Side-chain swaps in an antibody against a Sutterella thioredoxin domain-containing protein

Target, a thioredoxin domain-containing protein from Sutterella: MAEILNVDEKNYDEVVLKNEKPVILALGASWCGDCRRARPFYERMAQDYEGHLVFASADSDACPNLKKELGVQHIPTMVIFKNGKPLDGRLVEVKTPSELKAFIDAGLAA

Starting antibody Fv, numbered sequentially along each chain: VH: QVQLVQSGAEVKKPGSSVKVSCKASGGTFSISIISWVRQAPGQGLEYLGWILPIIDFAKYNEKFKGRVTITADKSTSTAYMELSSLRSEDTAVYYCARDDFDFDTDEELYYWGQGTMVTVSS VL: DVVMTQSPLSLPVTLGQPASISCRSSQSLLDTGWWTYRYWFQQRPGQSPRRLIYKVSTLDSGVPDRFSGSGSGTDFTLKISRVEAEDVGVYYCMQTSPKSSTFGQGTKLEIK

Predicted structure:
Amino acid sequence: MAEILNVDEKNYDEVVLKNEKPVILALGASWCGDCRRARPFYERMAQDYEGHLVFASADSDACPNLKKELGVQHIPTMVIFKNGKPLDGRLVEVKTPSELKAFIDAGLAA
Amino acid sequence: QVQLVQSGAEVKKPGSSVKVSCKASGGTFSISIISWVRQAPGQGLEYLGWILPIIDFAKYNEKFKGRVTITADKSTSTAYMELSSLRSEDTAVYYCARDDFDFDTDEELYYWGQGTMVTVSS
Amino acid sequence: DVVMTQSPLSLPVTLGQPASISCRSSQSLLDTGWWTYRYWFQQRPGQSPRRLIYKVSTLDSGVPDRFSGSGSGTDFTLKISRVEAEDVGVYYCMQTSPKSSTFGQGTKLEIK
């Protein structure tokens, strides 16, 4: 089954930066209603893109340095990494599964 | 008001299947998470899985691997849980629950159906 | 998966006295990711469950303020400041995450 990896500031380098596959990282928090709404969309995409993209998530409250480094101000925010570097695009406060799919497809093509 | 009305009690033989329905009224069914939970007599609650109807996406408790199927019909605002290869230990009350978010008040809303007794006996 | 363990399993209480129910997860829920949610449910005799608390400490609509929730990491607590006759029932903690959703075993609260 597709898995969403838990990332914190201790494992970020290994799970995200050193990954040979593209990685999508979602920053969010359990108190966040928009994050709660996005969860099943993210889980669906993790299933649909299994083998093509690694899905990860990080708690924005527990990762203040990573949040600052990535310039994340609103949650949920999704960032795609390739070859150890974040792509420029951000998906902020995703509302629909189509937005998420389009974001992923664009990131994979970049 | 939001209501969840489940189908009636069923008596089943071992090896057969059961399909329980859960009709929602009020709120917006398609964007609600519909969960299924069971409770064997005198026992605690056990989670089976959930569905989000708008994307037709369901997830399941691994314990029931391959035996449970959760579906939804948006046109009738009805969710279904089907459990196959029934055994005596599947005798339980089966509940659906609806998890809504009220964007006007930012409140989470959580409602339970009345339960459906499924008895598996020879 | 995450196992939720409640204590005590049986809780006889005198009317008007406080009650406390503990729930412990087998691993820190901070380590299971930010999409991990925690709830307390009440099931009165012969009834469907009712949610009491979400987001660890937020009371659901219509829940009396004598109920409170707290906790973090692995340890979560439900408290009733003054038990009333209507509080009789079984109380369940629950966690839900992308990997699994699990209930505690239940705590039966009775008036002694």
């Amino acid at each position: 089954m597709a898995e969403i990896l838990n990332v914190d500031e201790k494992n970020y380098d290994e799970v995200v930066l050193k990954n040979e596959k593209p990685v999508i990282l979602a920053l969010g928090a359990s108190w966040c209603g928009d994050c709660r709404r996005a969860r099943p969309f993210y889980e669906r995409m993790a299933q649909d893109y299994e083998g093509h993209l690694v899905f990860a998530s990080a708690d924005s409250d527990a990762c203040p340095n990573l949040k600052k480094e990535l310039g994340v101000q609103h949650i949920p925010t999704m960032v795609i990494f390739k070859n150890g570097k974040p792509l420029d695009g951000r998906l902020v406060e995703v509302k629909t599964p189509s937005e998420l799919k389009a974001f992923i497809d664009a990131g994979l093509a970049a | 008001q939001v209501q969840l009305v489940q189908s009636g009690a069923e008596v089943k033989k071992p090896g057969s299947s059961v399909k329980v329905s859960c009709k929602a009224s009020g709120g917006t069914f398609s964007i609600s998470i519909i969960s299924w939970v069971r409770q064997a007599p005198g026992q605690g609650l056990e989670y089976l899985g959930w569905i989000l109807p708008i994307i037709d996406f369901a997830k399941y408790n691994e314990k029931f691997k391959g035996r449970v199927t959760i579906t939804a019909d948006k046109s009738t605002s009805t969710a279904y849980m089907e459990l196959s290869s029934l055994r005596s230990e599947d005798t339980a009350v089966y509940y659906c629950a609806r998890d809504d978010f009220d964007f006007d008040t930012d409140e989470e809303l959580y409602y339970w159906g009345q339960g459906t007794m499924v008895t598996v006996s020879s | 998966d995450v196992v939720m363990t409640q204590s005590p399993l049986s809780l006889p209480v005198t009317l008007g006295q406080p009650a406390s129910i503990s729930c412990r997860s087998s691993q820190s829920l901070l380590d299971t990711g930010w999409w991990t949610y925690r709830y307390w449910f009440q099931q009165r005799p012969g009834q469907s469950p009712r949610r009491l608390i979400y987001k660890v400490s937020t009371l659901d609509s219509g829940v009396p303020d004598r109920f409170s929730g707290s906790g973090s990491g692995t340890d979560f607590t439900l408290k009733i400041s003054r038990v009333e006759a209507e509080d009789v029932g079984v109380y369940y903690c629950m966690q839900t995450s992308p990997k699994s959703s699990t209930f505690g075993q239940g705590t039966k609260l009775e008036i002694k």

Every structure and binding outcome here is a prediction, not a measurement.

(1) The first mutant combines heavy-chain F103Y with light-chain T32F and W35L. Originally, F103 rests on target R37, T32 grazes target N6, and W35 lies against target I4, R39 and Y42. Predicted binding is improved, and this becomes the current lead. The tyrosine keeps the packing and adds a hydrogen bond to R37, the leucine trades Y42 for target S57, and the new phenylalanine makes only glancing contact. The added bond may help, but no swap can be credited alone.

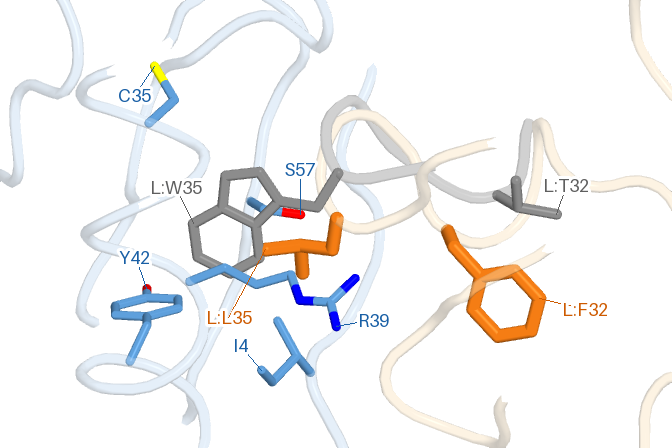
Light-chain W35L and T32F near target I4, R39, Y42 and S57, with old side chains gray, new ones orange and target residues blue. Here and below, any dashes link polar atoms that lie close in one sampled model; the description keeps to bonds found in a majority of the models.

(2) The light chain receives L30V, L35W and K99L. In the current lead, L30 makes a backbone hydrogen bond to target N6, L35 meets target I4, R39 and S57, and K99 has no lasting partner. The modelled interaction gets weaker, so the swaps are dropped. Tryptophan regains target Y42, but valine only brushes N6. Branching close to the backbone may shift the loop enough to cost that bond.

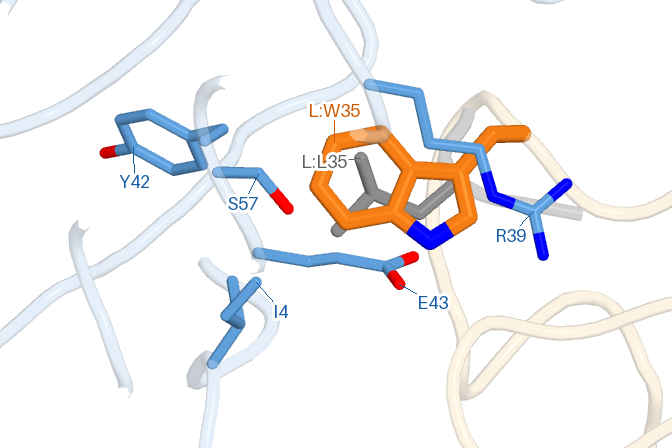
Light-chain L35W beside target I4, R39, Y42 and S57.

(3) Light-chain D31Q, W34Y and L35M come together. D31 skims target N6, and L35 sits against target I4, R39 and S57. W34 nestles among target A26, G28, A29, C35 and S57, hydrogen bonding to the target backbone at A26 and A58. Predicted binding is sharply reduced, and the lead stands. The mutant cannot be placed reliably on the target. Loss of the broad indole ring is a plausible but unproven cause.

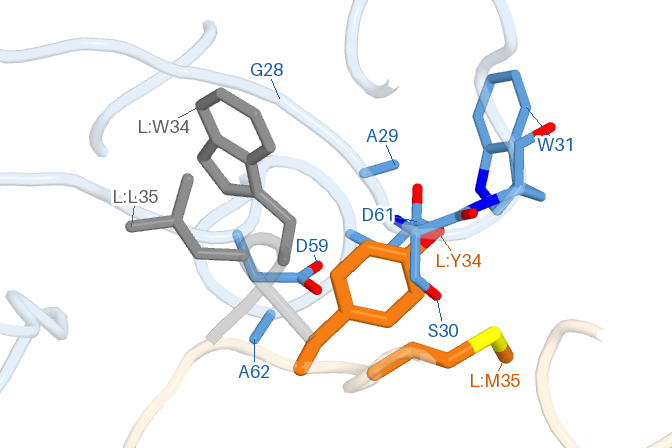
Light-chain W34Y and L35M overlaid on the lead's pose, near target G28, A29, S30 and D59.

(4) This mutant carries light-chain L35W, T96G and K99R. L35 contacts target I4, R39 and S57, T96 hydrogen bonds to R39, and K99 is unengaged. The modelled interaction gets much weaker, and nothing is kept. Tryptophan reaches target Y42 and bonds to S57, but glycine loses the R39 bond and light-chain P98 leaves target E43. Glycine's flexibility may loosen the loop that carries both positions.

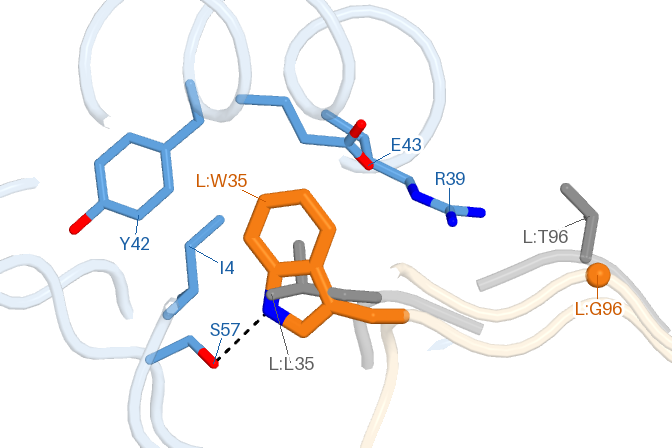
Light-chain L35W and T96G with target I4, R39, Y42, E43 and S57.

(5) Light-chain Y39F removes the hydroxyl from a tyrosine that hydrogen bonds to target R36. Predicted binding is essentially unchanged, and the lead retains tyrosine. Phenylalanine makes no stable contact, so the bond appears dispensable, perhaps because acidic heavy-chain residues already hold R36.

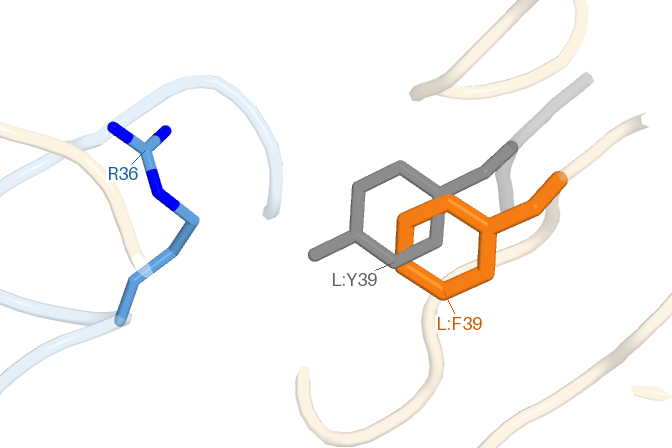
Light-chain Y39F next to target R36.

(6) Heavy-chain K59Y joins light-chain T36W and P98K. K59 forms a salt bridge with target E43, P98 leans on the same glutamate, and T36 just reaches target S30. Predicted binding is greatly reduced, and the mutant is set aside. No dependable pose emerges to show why, though removing a charge pair and adding bulk could both contribute.

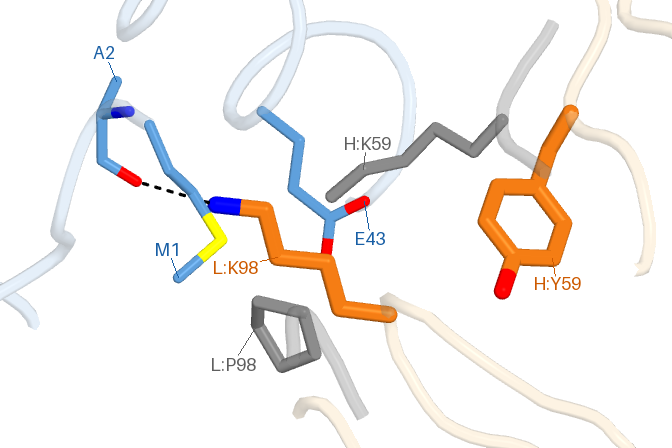
Light-chain P98K and heavy-chain K59Y near target M1, A2 and E43.

(7) The next swaps are heavy-chain I33P and light-chain T96Y and P98Y. I33 lightly touches target P40, T96 bonds to target R39, and P98 rests on target E43. The modelled interaction gets far weaker, leaving the lead in place. The bound arrangement is too uncertain to read. Two large rings may crowd one loop, while proline may distort another.

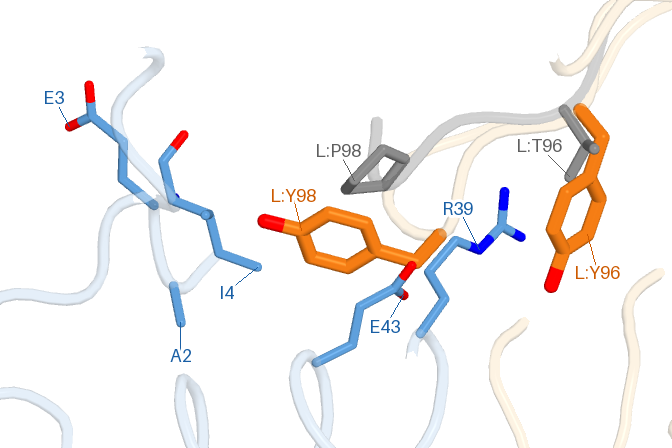
Light-chain P98Y and T96Y overlaid on the lead's pose, near target I4, R39 and E43.

(8) Light-chain T36A trims a residue in marginal contact with target S30. Predicted binding is improved, and the swap joins the current lead. Alanine touches S30 just as faintly, so the contacts do not explain the gain. A smaller side chain may simply let this loop settle more easily.

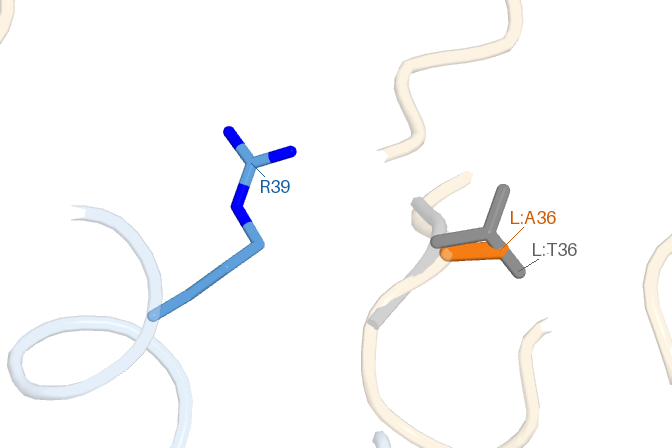
Light-chain T36A near target R39.

(9) Three aromatic residues change through heavy-chain F101N and Y103Q and light-chain W34Y. F101 covers target G33, Y103 packs and bonds with target R37, and W34 bonds to the target backbone at A26 and A58. With these swaps predicted binding is reduced, and none is retained. Neither new amide holds a contact, and the salt bridge from heavy-chain D99 to target R36 disappears. Tyrosine occupies much of the tryptophan's site without its hydrogen bonds, suggesting that an aromatic ring alone may not suffice there.

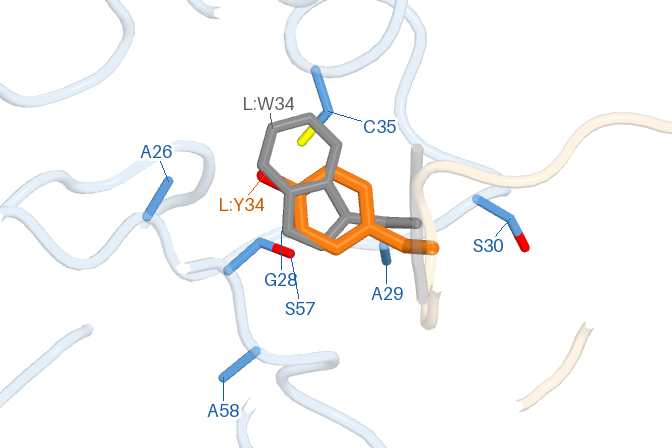
Light-chain W34Y among target A26, G28, A29, C35, S57 and A58.

(10) Heavy-chain F57W and D99E accompany light-chain Y37E. F57 lies across target E43 and R44, D99 pairs with target R36, and Y37 packs against target S30 and R36. The modelled interaction gets stronger, making this the current lead. The larger W57 extends to target Q47, E99 preserves its salt bridge, and E37 forms salt bridges with both target R36 and R39. Wider packing and better charge matching on this arginine-rich helix are likely reasons, though their shares are unknown.

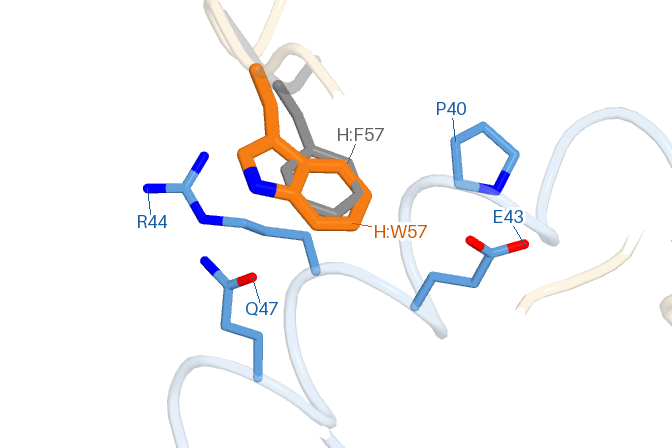
Heavy-chain F57W beside target P40, E43, R44 and Q47.

(11) The light chain takes D31E, G33Q and Y54F. All three old residues make only slight contact: D31 with target N6, G33 with target N6 and S30, and framework Y54 with target R36. Predicted binding is reduced, so the lead stays. Glutamine gains hydrogen bonds to target V7, S57 and A58, and E31 makes a backbone bond to N6. However, light-chain L30 loses its N6 bond and L35 its S57 packing. The new bonds may not repay the cost of reshaping the loop and stripping water from polar groups.

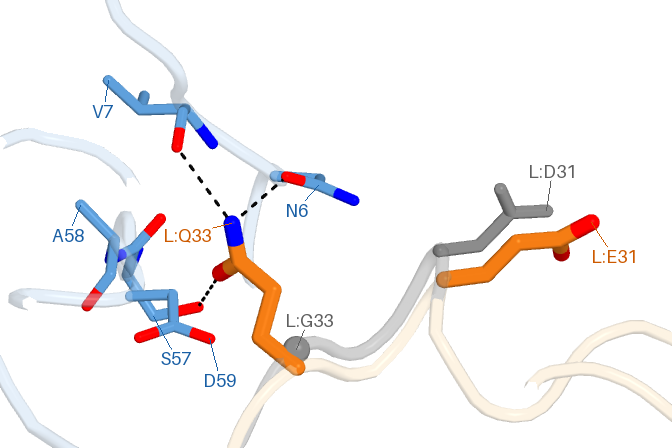
Light-chain G33Q and D31E with target N6, V7, S57 and A58.

(12) Heavy-chain E99Q is combined with light-chain L35K and E37Y. Both glutamates pair with target R36, E37 also pairs with target R39, and L35 lies against target I4, R39 and S57. The modelled interaction gets much weaker, and the swaps are discarded. The antibody adopts a different pose, with glutamine and lysine unengaged and tyrosine grazing target D105. Removing two negative charges and adding a positive one probably spoils the match to the arginines.

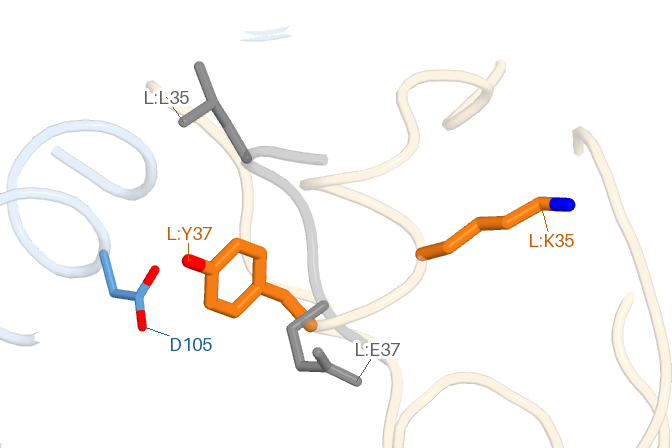
Light-chain L35K and E37Y near target D105, with the lead overlaid on the mutant's pose.

(13) Light-chain D31L, L35K and P98L follow. D31 brushes target N6, L35 packs with target I4, R39 and S57, and P98 meets target E43. Predicted binding is greatly reduced, and the lead is kept. There is no trustworthy pose to inspect. Lysine might be repelled by R39, but the other swaps could matter too.

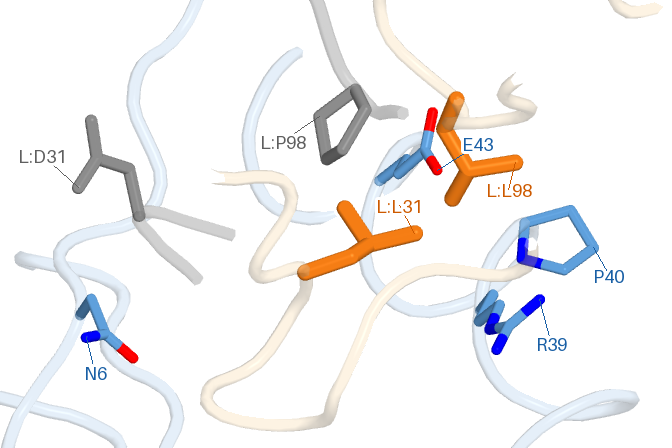
Light-chain P98L and D31L overlaid on the lead's pose, near target N6, R39, P40 and E43.

(14) Heavy-chain I55Q replaces an isoleucine that sits among target F41, R44 and P97 and makes a backbone bond to R44. The modelled interaction gets weaker, so isoleucine remains. Glutamine keeps R44 and P97 but loses F41, and light-chain E37 loses its salt bridge to target R39. This largely nonpolar patch appears to prefer a hydrocarbon side chain to an amide.

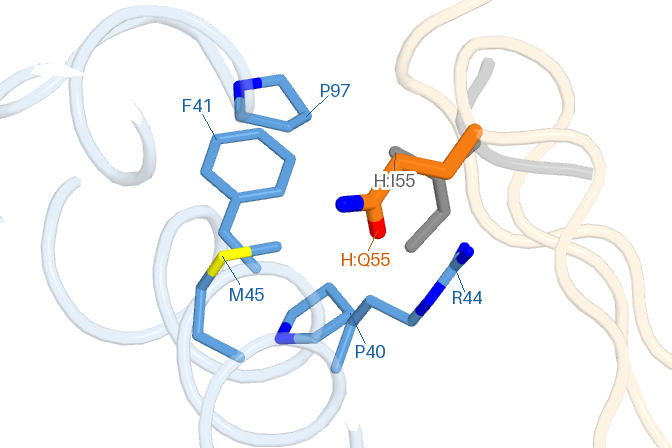
Heavy-chain I55Q among target F41, R44, M45 and P97.

(15) This mutant has light-chain L30V, F32I and A36W. L30 and A36 make backbone hydrogen bonds to target N6 and R39 respectively, while F32 skims target N6 and S57. Predicted binding is sharply reduced, and no swap carries forward. Both bonds vanish, as does the salt bridge from light-chain E37 to R39, while isoleucine stays peripheral. Crowding at position 36 would fit both the gain with alanine and the loss in mutant 6, though tryptophan is not tested alone.

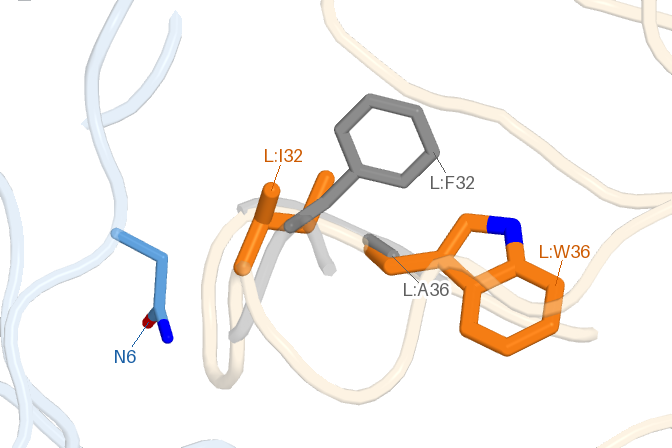
Light-chain F32I and A36W with target N6.

(16) Heavy-chain W57Q replaces the ring spanning target E43, R44 and Q47. The modelled interaction gets far weaker, and tryptophan is retained. Glutamine packs and hydrogen bonds with R44 but gives up E43 and Q47, and light-chain E37 again loses its bridge to target R39. One new polar bond seemingly cannot replace broad contact along the helix.

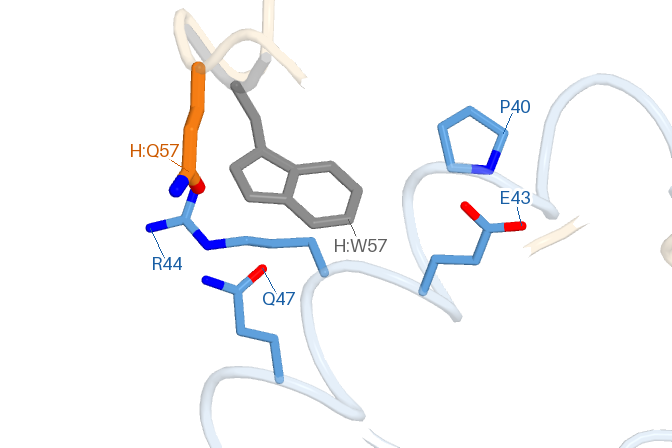
Heavy-chain W57Q beside target P40, E43, R44 and Q47.

The best design overall is mutant 10, whose predicted binding is greatly improved over the start. It carries heavy-chain F57W, D99E and F103Y and light-chain T32F, W35L, T36A and Y37E.

Its sequence: VH: QVQLVQSGAEVKKPGSSVKVSCKASGGTFSISIISWVRQAPGQGLEYLGWILPIIDWAKYNEKFKGRVTITADKSTSTAYMELSSLRSEDTAVYYCAREDFDYDTDEELYYWGQGTMVTVSS VL: DVVMTQSPLSLPVTLGQPASISCRSSQSLLDFGWLAERYWFQQRPGQSPRRLIYKVSTLDSGVPDRFSGSGSGTDFTLKISRVEAEDVGVYYCMQTSPKSSTFGQGTKLEIK

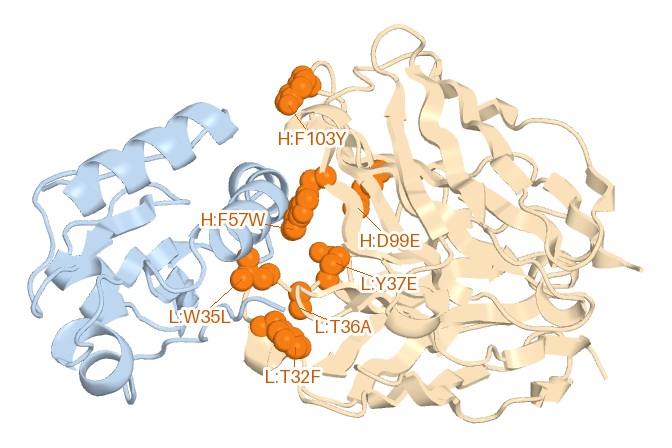
The whole final complex, with the target pale blue, the antibody pale orange and side chains that differ from the start as orange spheres.

The predictions favor a binder that meets the target helix from R36 to Q47 with matching charges and broad packing. Heavy-chain E99 and E108 and light-chain E37 supply acids for target R36, the last also serving R39, while heavy-chain K59 answers target E43. Heavy-chain position 57 favors a large aromatic ring and position 55 a nonpolar side chain, each supported by a single swap. Heavy-chain W50 and L52 cover target P40, and heavy-chain Y103 rests on target R37.

In the light chain, the models favor tryptophan at 34 against the target strands, leucine at 35 and a small residue at 36, with L30, G33, T96 and P98 left alone. Of these, only position 36 is tested in isolation. The predictions argue against positive charge near the target arginines, bulk at light-chain 36, 96 or 98, and amides in place of the nonpolar packing residues, even when they add a hydrogen bond.